The target was a toxin from Mycobacteriales: MTVSRYTVNITSTARKELAKIVRANAQLGKQLGSAIDALADNPRPHGCKKLQSVEGYRIRVREYRVLYTVSDAAITVQVFRVSKRGAAY

The starting binder was a nanobody, numbered sequentially along its chain: EVQLVESGGGLVQPGGSLRLSCAASGFTFNYLLMSWVRQAPGKGLEWVATIISVVDYTDYVDSVKGRFTISRDNAKKSLYLQMNSLRAEDTAVYYCAKDILTRDGLTIAYRGQGTLVTVSS

Backbone model:
Amino acid sequence: MTVSRYTVNITSTARKELAKIVRANAQLGKQLGSAIDALADNPRPHGCKKLQSVEGYRIRVREYRVLYTVSDAAITVQVFRVSKRGAAY
Amino acid sequence: EVQLVESGGGLVQPGGSLRLSCAASGFTFNYLLMSWVRQAPGKGLEWVATIISVVDYTDYVDSVKGRFTISRDNAKKSLYLQMNSLRAEDTAVYYCAKDILTRDGLTIAYRGQGTLVTVSS
């Protein structure tokens, strides 16, 4: 019944990645920030995908992915990467 | 549930200053991105400023750059807008706001009742 609001943490790596994106494209940076904020209210939103090789999930915002882990026991989300999807393509 | 309460508005002469405050209540004020928007008489909402504090980013609409400063105090769960060198065209109801990302882009999800700023001789 009661939905707990998760604490959202951002690793130093992801923070640097987000800062770079925000400086290059303010609108996209705001969209990423808003999408990360939404994980506090729902850590597994529609369109999230569980990662295969490592623990965690990803969501997509335009050409970027936000990679994060969820601990339901600690009621926390940790964003560990924000990167352009398909960069290795 | 998020409750946002704006304060600090009033009547001020051109060239004057005001500091707006937005107090949030509840445990959900830890948003990375918060904004100020305003609505002048007879007009739609205009975005004024955004802060993303975790990356030390602020951005402003061109008409207020150099005059307005957005800031945030996480311990007090408060958002501020320092407004200097006020002009008649800054007259509006000011709202603090939380945007959410939808399919159509950023949309205001929450805002308070607003605080009226009147800049007049």

All structures, and all judgments of how a change affected binding, were computed rather than measured.

The first mutant changed leucine 33 to tyrosine in the binder's CDR1, where leucine lay against target Lys30 and made a backbone hydrogen bond to target Asp37. By the model, it was far less likely to bind than its parent, the starting design. No reliable pose emerged; the ring may have been too bulky to fit against the helix.

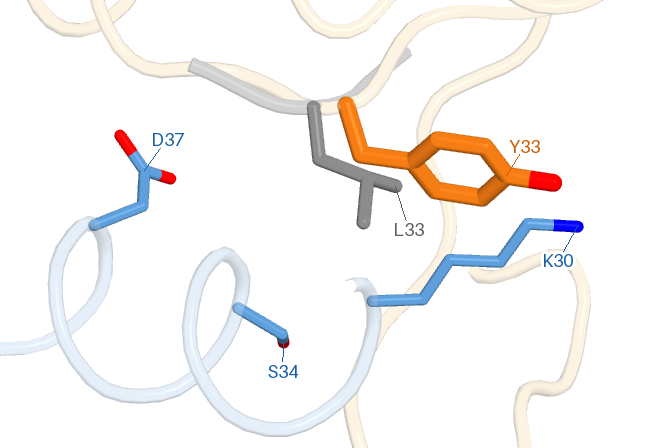
Leucine 33 to tyrosine, with the old side chain in gray, the new one in orange, and target Lys30, Ser34 and Asp37 in blue. Only one of the repeated predictions is pictured each time, with dashes for its possible hydrogen bonds; the text counts only contacts that most of the models share.

Threonine 50 to aspartate altered a CDR2 residue that touched target Lys30. The substitution was predicted to strengthen binding, and this mutant became the parent. Asp50 kept the contact and added a salt bridge, suggesting that the lysine, already paired with binder Asp59, could use more negative charge.

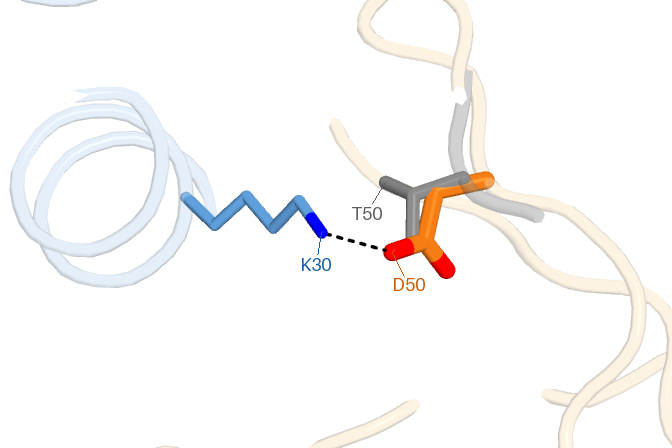
Threonine 50 to aspartate, beside target Lys30.

In CDR1, leucine 32 to lysine replaced a residue that rested on target Ile36 and Asp37, its backbone hydrogen-bonded to the latter. Predicted binding was far weaker. The model could not place the mutant reliably, perhaps because burying a charge beside Ile36 cost more than the nearby aspartate repaid.

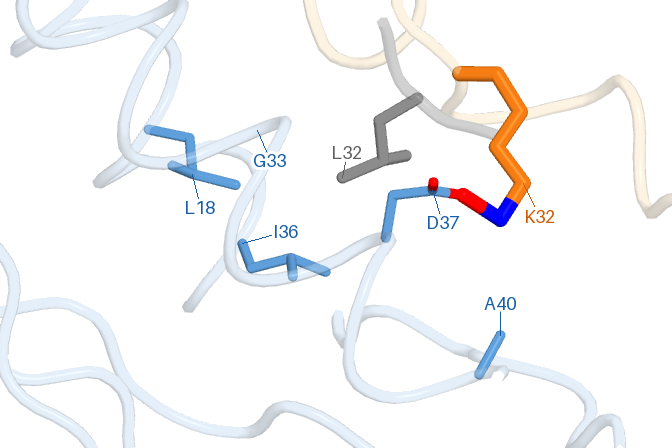
Leucine 32 to lysine, among target Leu18, Ile36, Asp37 and Ala40.

Threonine 58 to alanine involved a CDR2 residue with no lasting target contact. Predicted binding was essentially unchanged, and the parent was kept. Alanine also stayed clear of the target, and binder Tyr31 lost its packing against target Arg5 at little apparent cost.

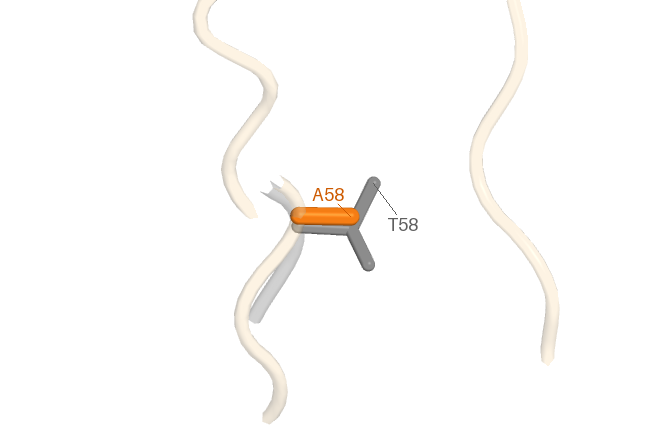
Threonine 58 to alanine, with no target residue near enough to show.

Leucine 101 to isoleucine came in CDR3, where leucine touched target Gln31 and Val61 and made a backbone hydrogen bond to Ser34. The model rated this mutant far less likely to bind and found no dependable pose. Branching closer to the backbone may have fitted poorly in the loop as it stood.

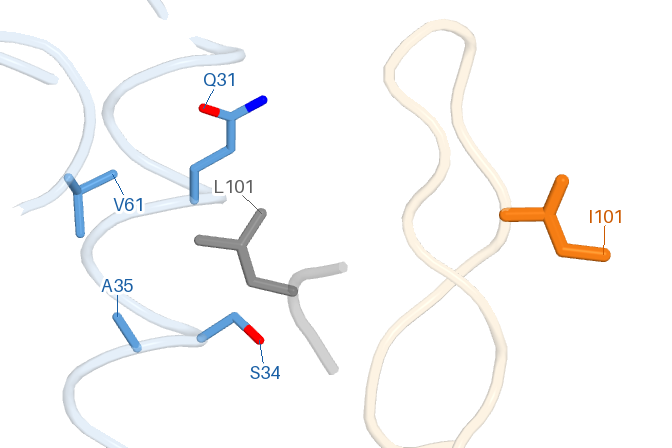
Leucine 101 to isoleucine, overlaid on the parent's pose near target Gln31, Ser34, Ala35 and Val61.

Tyrosine 57 to serine replaced a CDR2 ring that lay across target Val22, Ala26 and Lys30. This was predicted to weaken binding greatly. The pose was uncertain, but serine was probably too small and polar to cover this largely nonpolar patch.

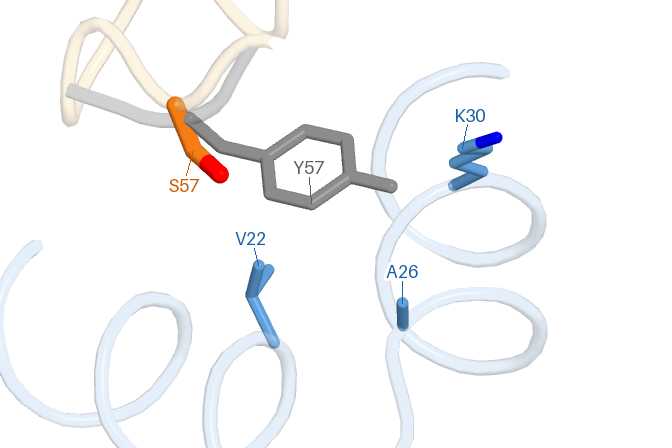
Tyrosine 57 to serine, overlaid on the parent's pose near target Val22, Ala26 and Lys30.

Tyrosine 57 to arginine exchanged the same ring for a long, charged side chain. The mutant was predicted to bind more weakly than the parent. Arg57 still touched target Val22 and Ala26 and hydrogen-bonded to the Val22 backbone, but it lost Lys30, and packing shifted elsewhere in CDR2 and CDR3. Repulsion from that lysine may have contributed.

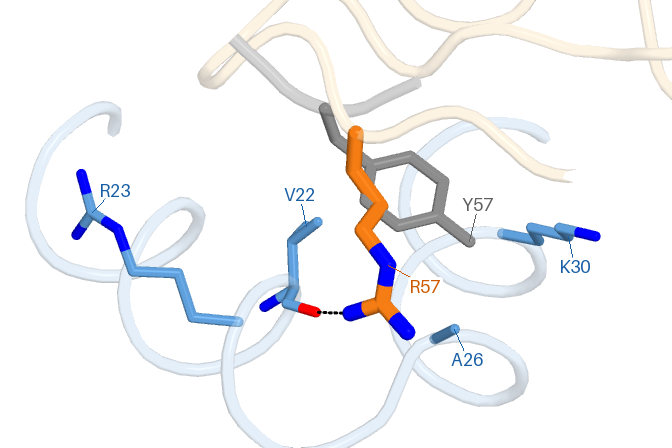
Tyrosine 57 to arginine, with target Val22, Arg23, Ala26 and Lys30.

Leucine 106 to phenylalanine enlarged a CDR3 side chain that leaned on target Lys30 and Gln31. Binding was predicted to weaken. Phe106 kept those contacts and binder Tyr110 gained a hydrogen bond to target Arg5, but binder Tyr31 and Leu101 lost their packing against Arg5 and Val61, respectively. The ring may have nudged the binder out of position.

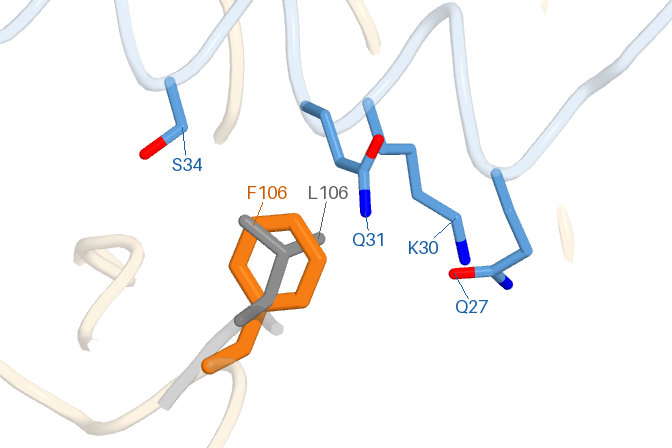
Leucine 106 to phenylalanine, near target Gln27, Lys30, Gln31 and Ser34.

Tyrosine 57 to phenylalanine removed the hydroxyl from the ring covering target Val22, Ala26 and Lys30. Predicted to bind more tightly, this mutant became the parent. Phe57 held the same patch, while binder Val55 gained packing against target Arg15, and binder Asp59 against Lys30. Taken with serine and arginine, this suggested a preference for a large nonpolar side chain.

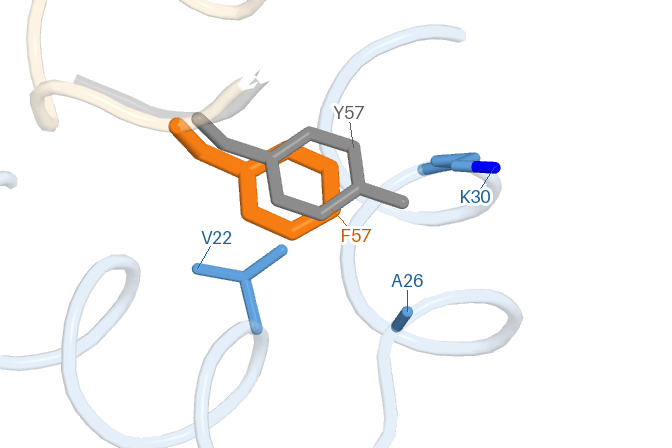
Tyrosine 57 to phenylalanine, beside target Val22, Ala26 and Lys30.

A double mutant combined leucine 32 to threonine with tyrosine 110 to tryptophan. Leu32 sat against target Ile36 and Asp37, while Tyr110 in CDR3 only grazed target Asp41. The pair made binding far less likely, by the model, and gave no trustworthy pose. Lost hydrophobic packing at position 32 would fit the lysine result, though neither substitution was tested alone.

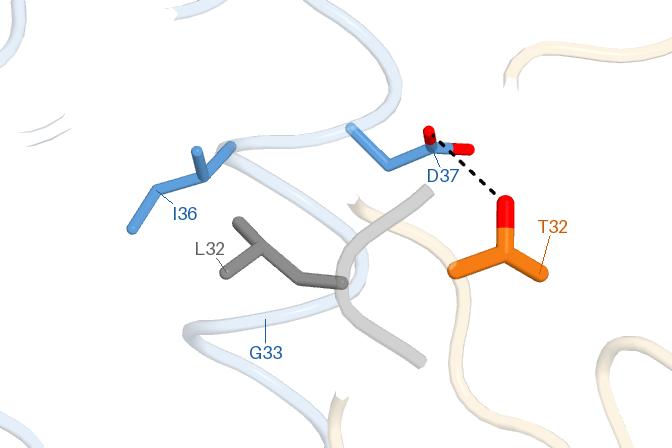
Leucine 32 to threonine, with target Gly33, Ile36 and Asp37.

Leucine 101 to alanine shortened the CDR3 residue that met target Gln31, Val61 and, through its backbone, Ser34. Predicted binding fell sharply. Ala101 made no stable contact, binder Asp99 lost its hydrogen bond to Ser34, and binder Leu106 left target Lys30 and Gln31. The loop seemed to need bulk here to stay seated.

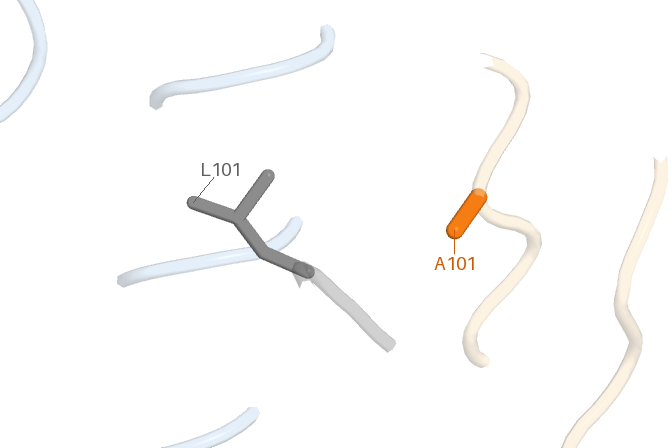
Leucine 101 to alanine, with the parent overlaid on the mutant's pose and no target residue near enough to show.

Aspartate 99 to leucine was paired with leucine 101 to isoleucine. Both old residues hydrogen-bonded to target Ser34, and Leu101 also touched Gln31 and Val61. The model judged the mutant more likely to bind, and it became the parent. Leu99 only brushed Ser34, while Ile101 kept the backbone bond and moved onto target Lys30. Binder Leu33 gained contact with Ser34 and binder Tyr110 hydrogen-bonded to target Arg5 and Asp41, although binder Leu106 lost its packing. Since Ile101 had fared badly in an earlier parent, Leu99 may have let the loop settle differently, but it was never tested alone.

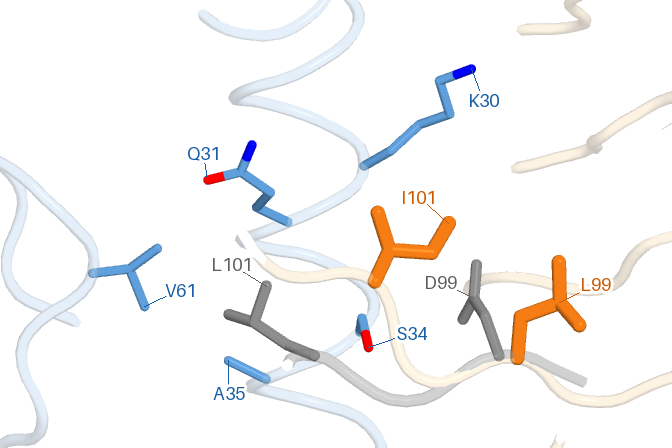
Aspartate 99 to leucine and leucine 101 to isoleucine, near target Lys30, Gln31, Ser34 and Val61.

Threonine 28 to tryptophan enlarged a CDR1 residue that skimmed target Arg5. Predicted binding stayed about level, so the parent was retained. Trp28 found no lasting contact, and binder Tyr31 lost a hydrogen bond to Arg5. The position was probably too peripheral to matter much.

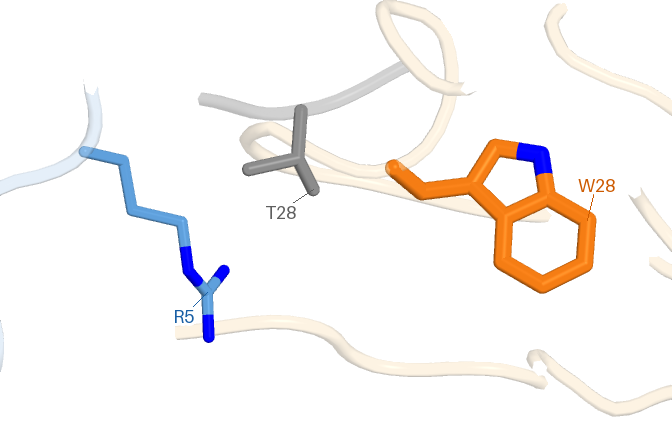
Threonine 28 to tryptophan, near target Arg5.

Isoleucine 101 to glutamine put a polar side chain where isoleucine touched target Lys30 and bonded through its backbone to Ser34. The mutant was predicted to bind more weakly. Gln101 kept that bond but lay against target Gln31, while binder Leu33 lost Ser34 and binder Tyr110 lost its bond to Asp41. Nonpolar character appeared to matter here as well as size.

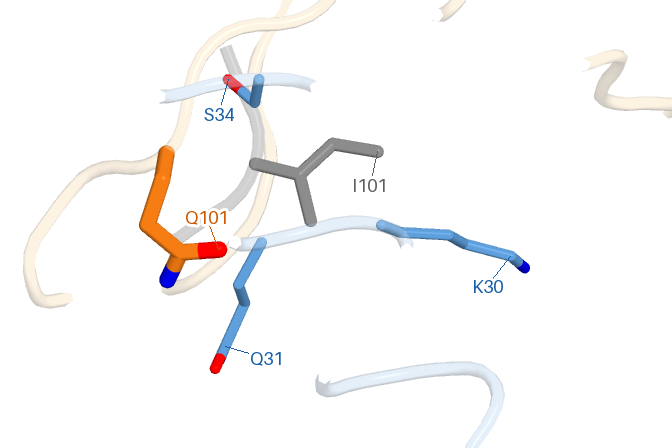
Isoleucine 101 to glutamine, with target Lys30, Gln31 and Ser34.

Asparagine 30 to leucine came together with leucine 99 to isoleucine. Asn30 in CDR1 hydrogen-bonded to the backbone of target Val8, in a strand, and Leu99 lightly touched target Ser34. Together they were predicted to weaken binding. Leu30 merely grazed target Thr7, Ile99 remained marginal, and binder Tyr31 gained a hydrogen bond to target Asp41. Losing the bond to the strand was a plausible cause, but the substitutions' effects could not be separated.

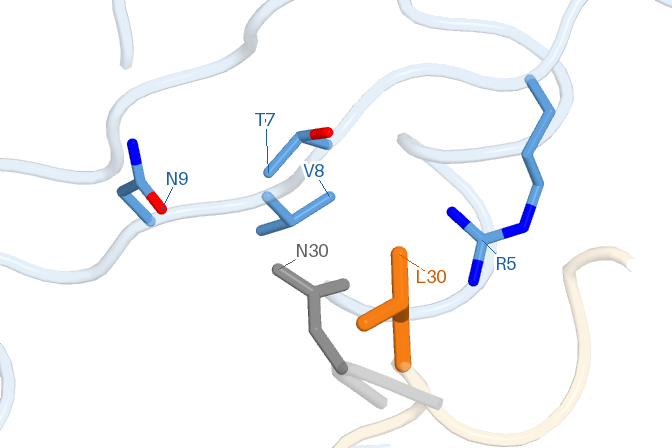
Asparagine 30 to leucine, beside target Arg5, Thr7, Val8 and Asn9.

Aspartate 50 to glycine removed a CDR2 side chain that formed a salt bridge with target Lys30. By the model, binding became less likely. Gly50 had no steady contact, and binder Leu33 and Tyr110 lost their respective contacts with target Ser34 and Asp41. As with threonine, the comparison pointed to the value of negative charge here.

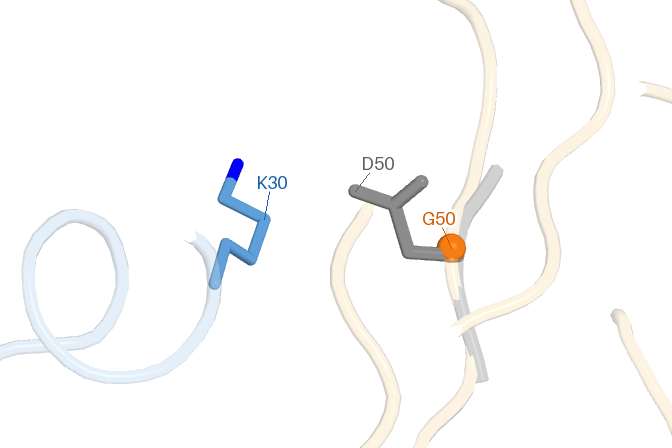
Aspartate 50 to glycine, near target Lys30.

Tyrosine 110 to asparagine changed the CDR3 residue that hydrogen-bonded to target Arg5 and Asp41. Weaker binding was predicted. Asn110 engaged neither, probably because it was too short to reach them.

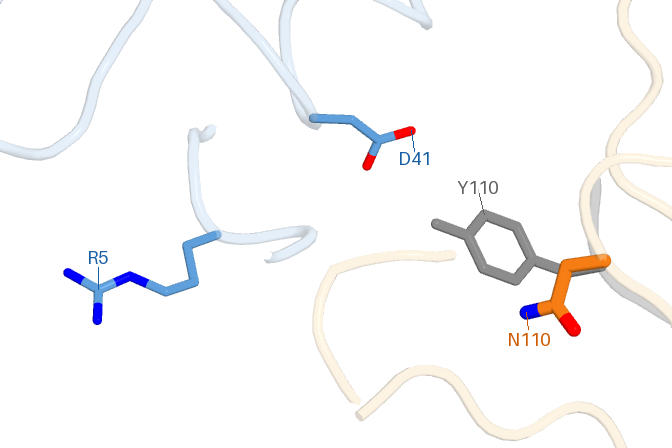
Tyrosine 110 to asparagine, with target Arg5 and Asp41.

The best design carried threonine 50 to aspartate, tyrosine 57 to phenylalanine, aspartate 99 to leucine and leucine 101 to isoleucine. The model placed its interface confidently and rated it far more likely to bind than the starting nanobody.

Its sequence was: EVQLVESGGGLVQPGGSLRLSCAASGFTFNYLLMSWVRQAPGKGLEWVADIISVVDFTDYVDSVKGRFTISRDNAKKSLYLQMNSLRAEDTAVYYCAKLIITRDGLTIAYRGQGTLVTVSS

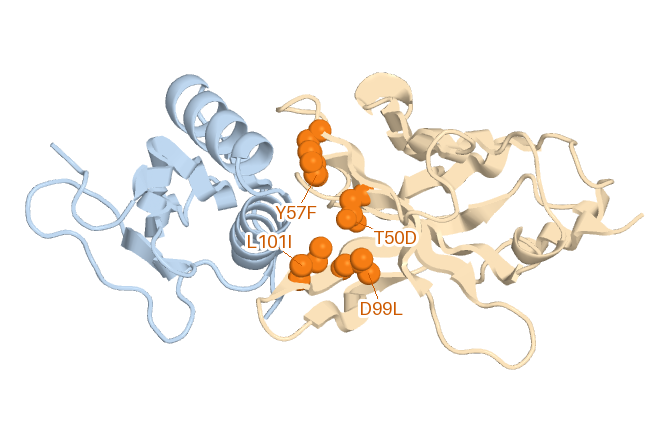
The whole final complex, with the target in pale blue, the binder in pale orange and the substituted side chains as orange spheres.

The predictions favored a binder that matched the charges on the target's helical face and covered the nonpolar patches beside them. Binder Asp50 and Asp59 paired with target Lys30, while binder Lys98 and the backbone of Leu32 and Leu33 held target Asp37. A nonpolar ring at binder position 57 best suited target Val22, Ala26 and Lys30, and leucine at 32 suited target Ile10 and Ile36. Binder Val54 and Val55, never varied, together covered target Arg15, Leu18 and Ala19. Binder position 101 called for a sizeable aliphatic side chain, with isoleucine favored only alongside Leu99. At the rim, the predictions supported keeping Tyr110 to reach target Arg5 and Asp41 and, less certainly, Asn30 to bond with the target's strand.

The predictions argued against tyrosine at binder position 33, phenylalanine at 106, positive charge at 32 or 57, small or polar side chains at 57 or 101, and loss of the acid at 50. The substitutions tried at 28 and 58 made little predicted difference.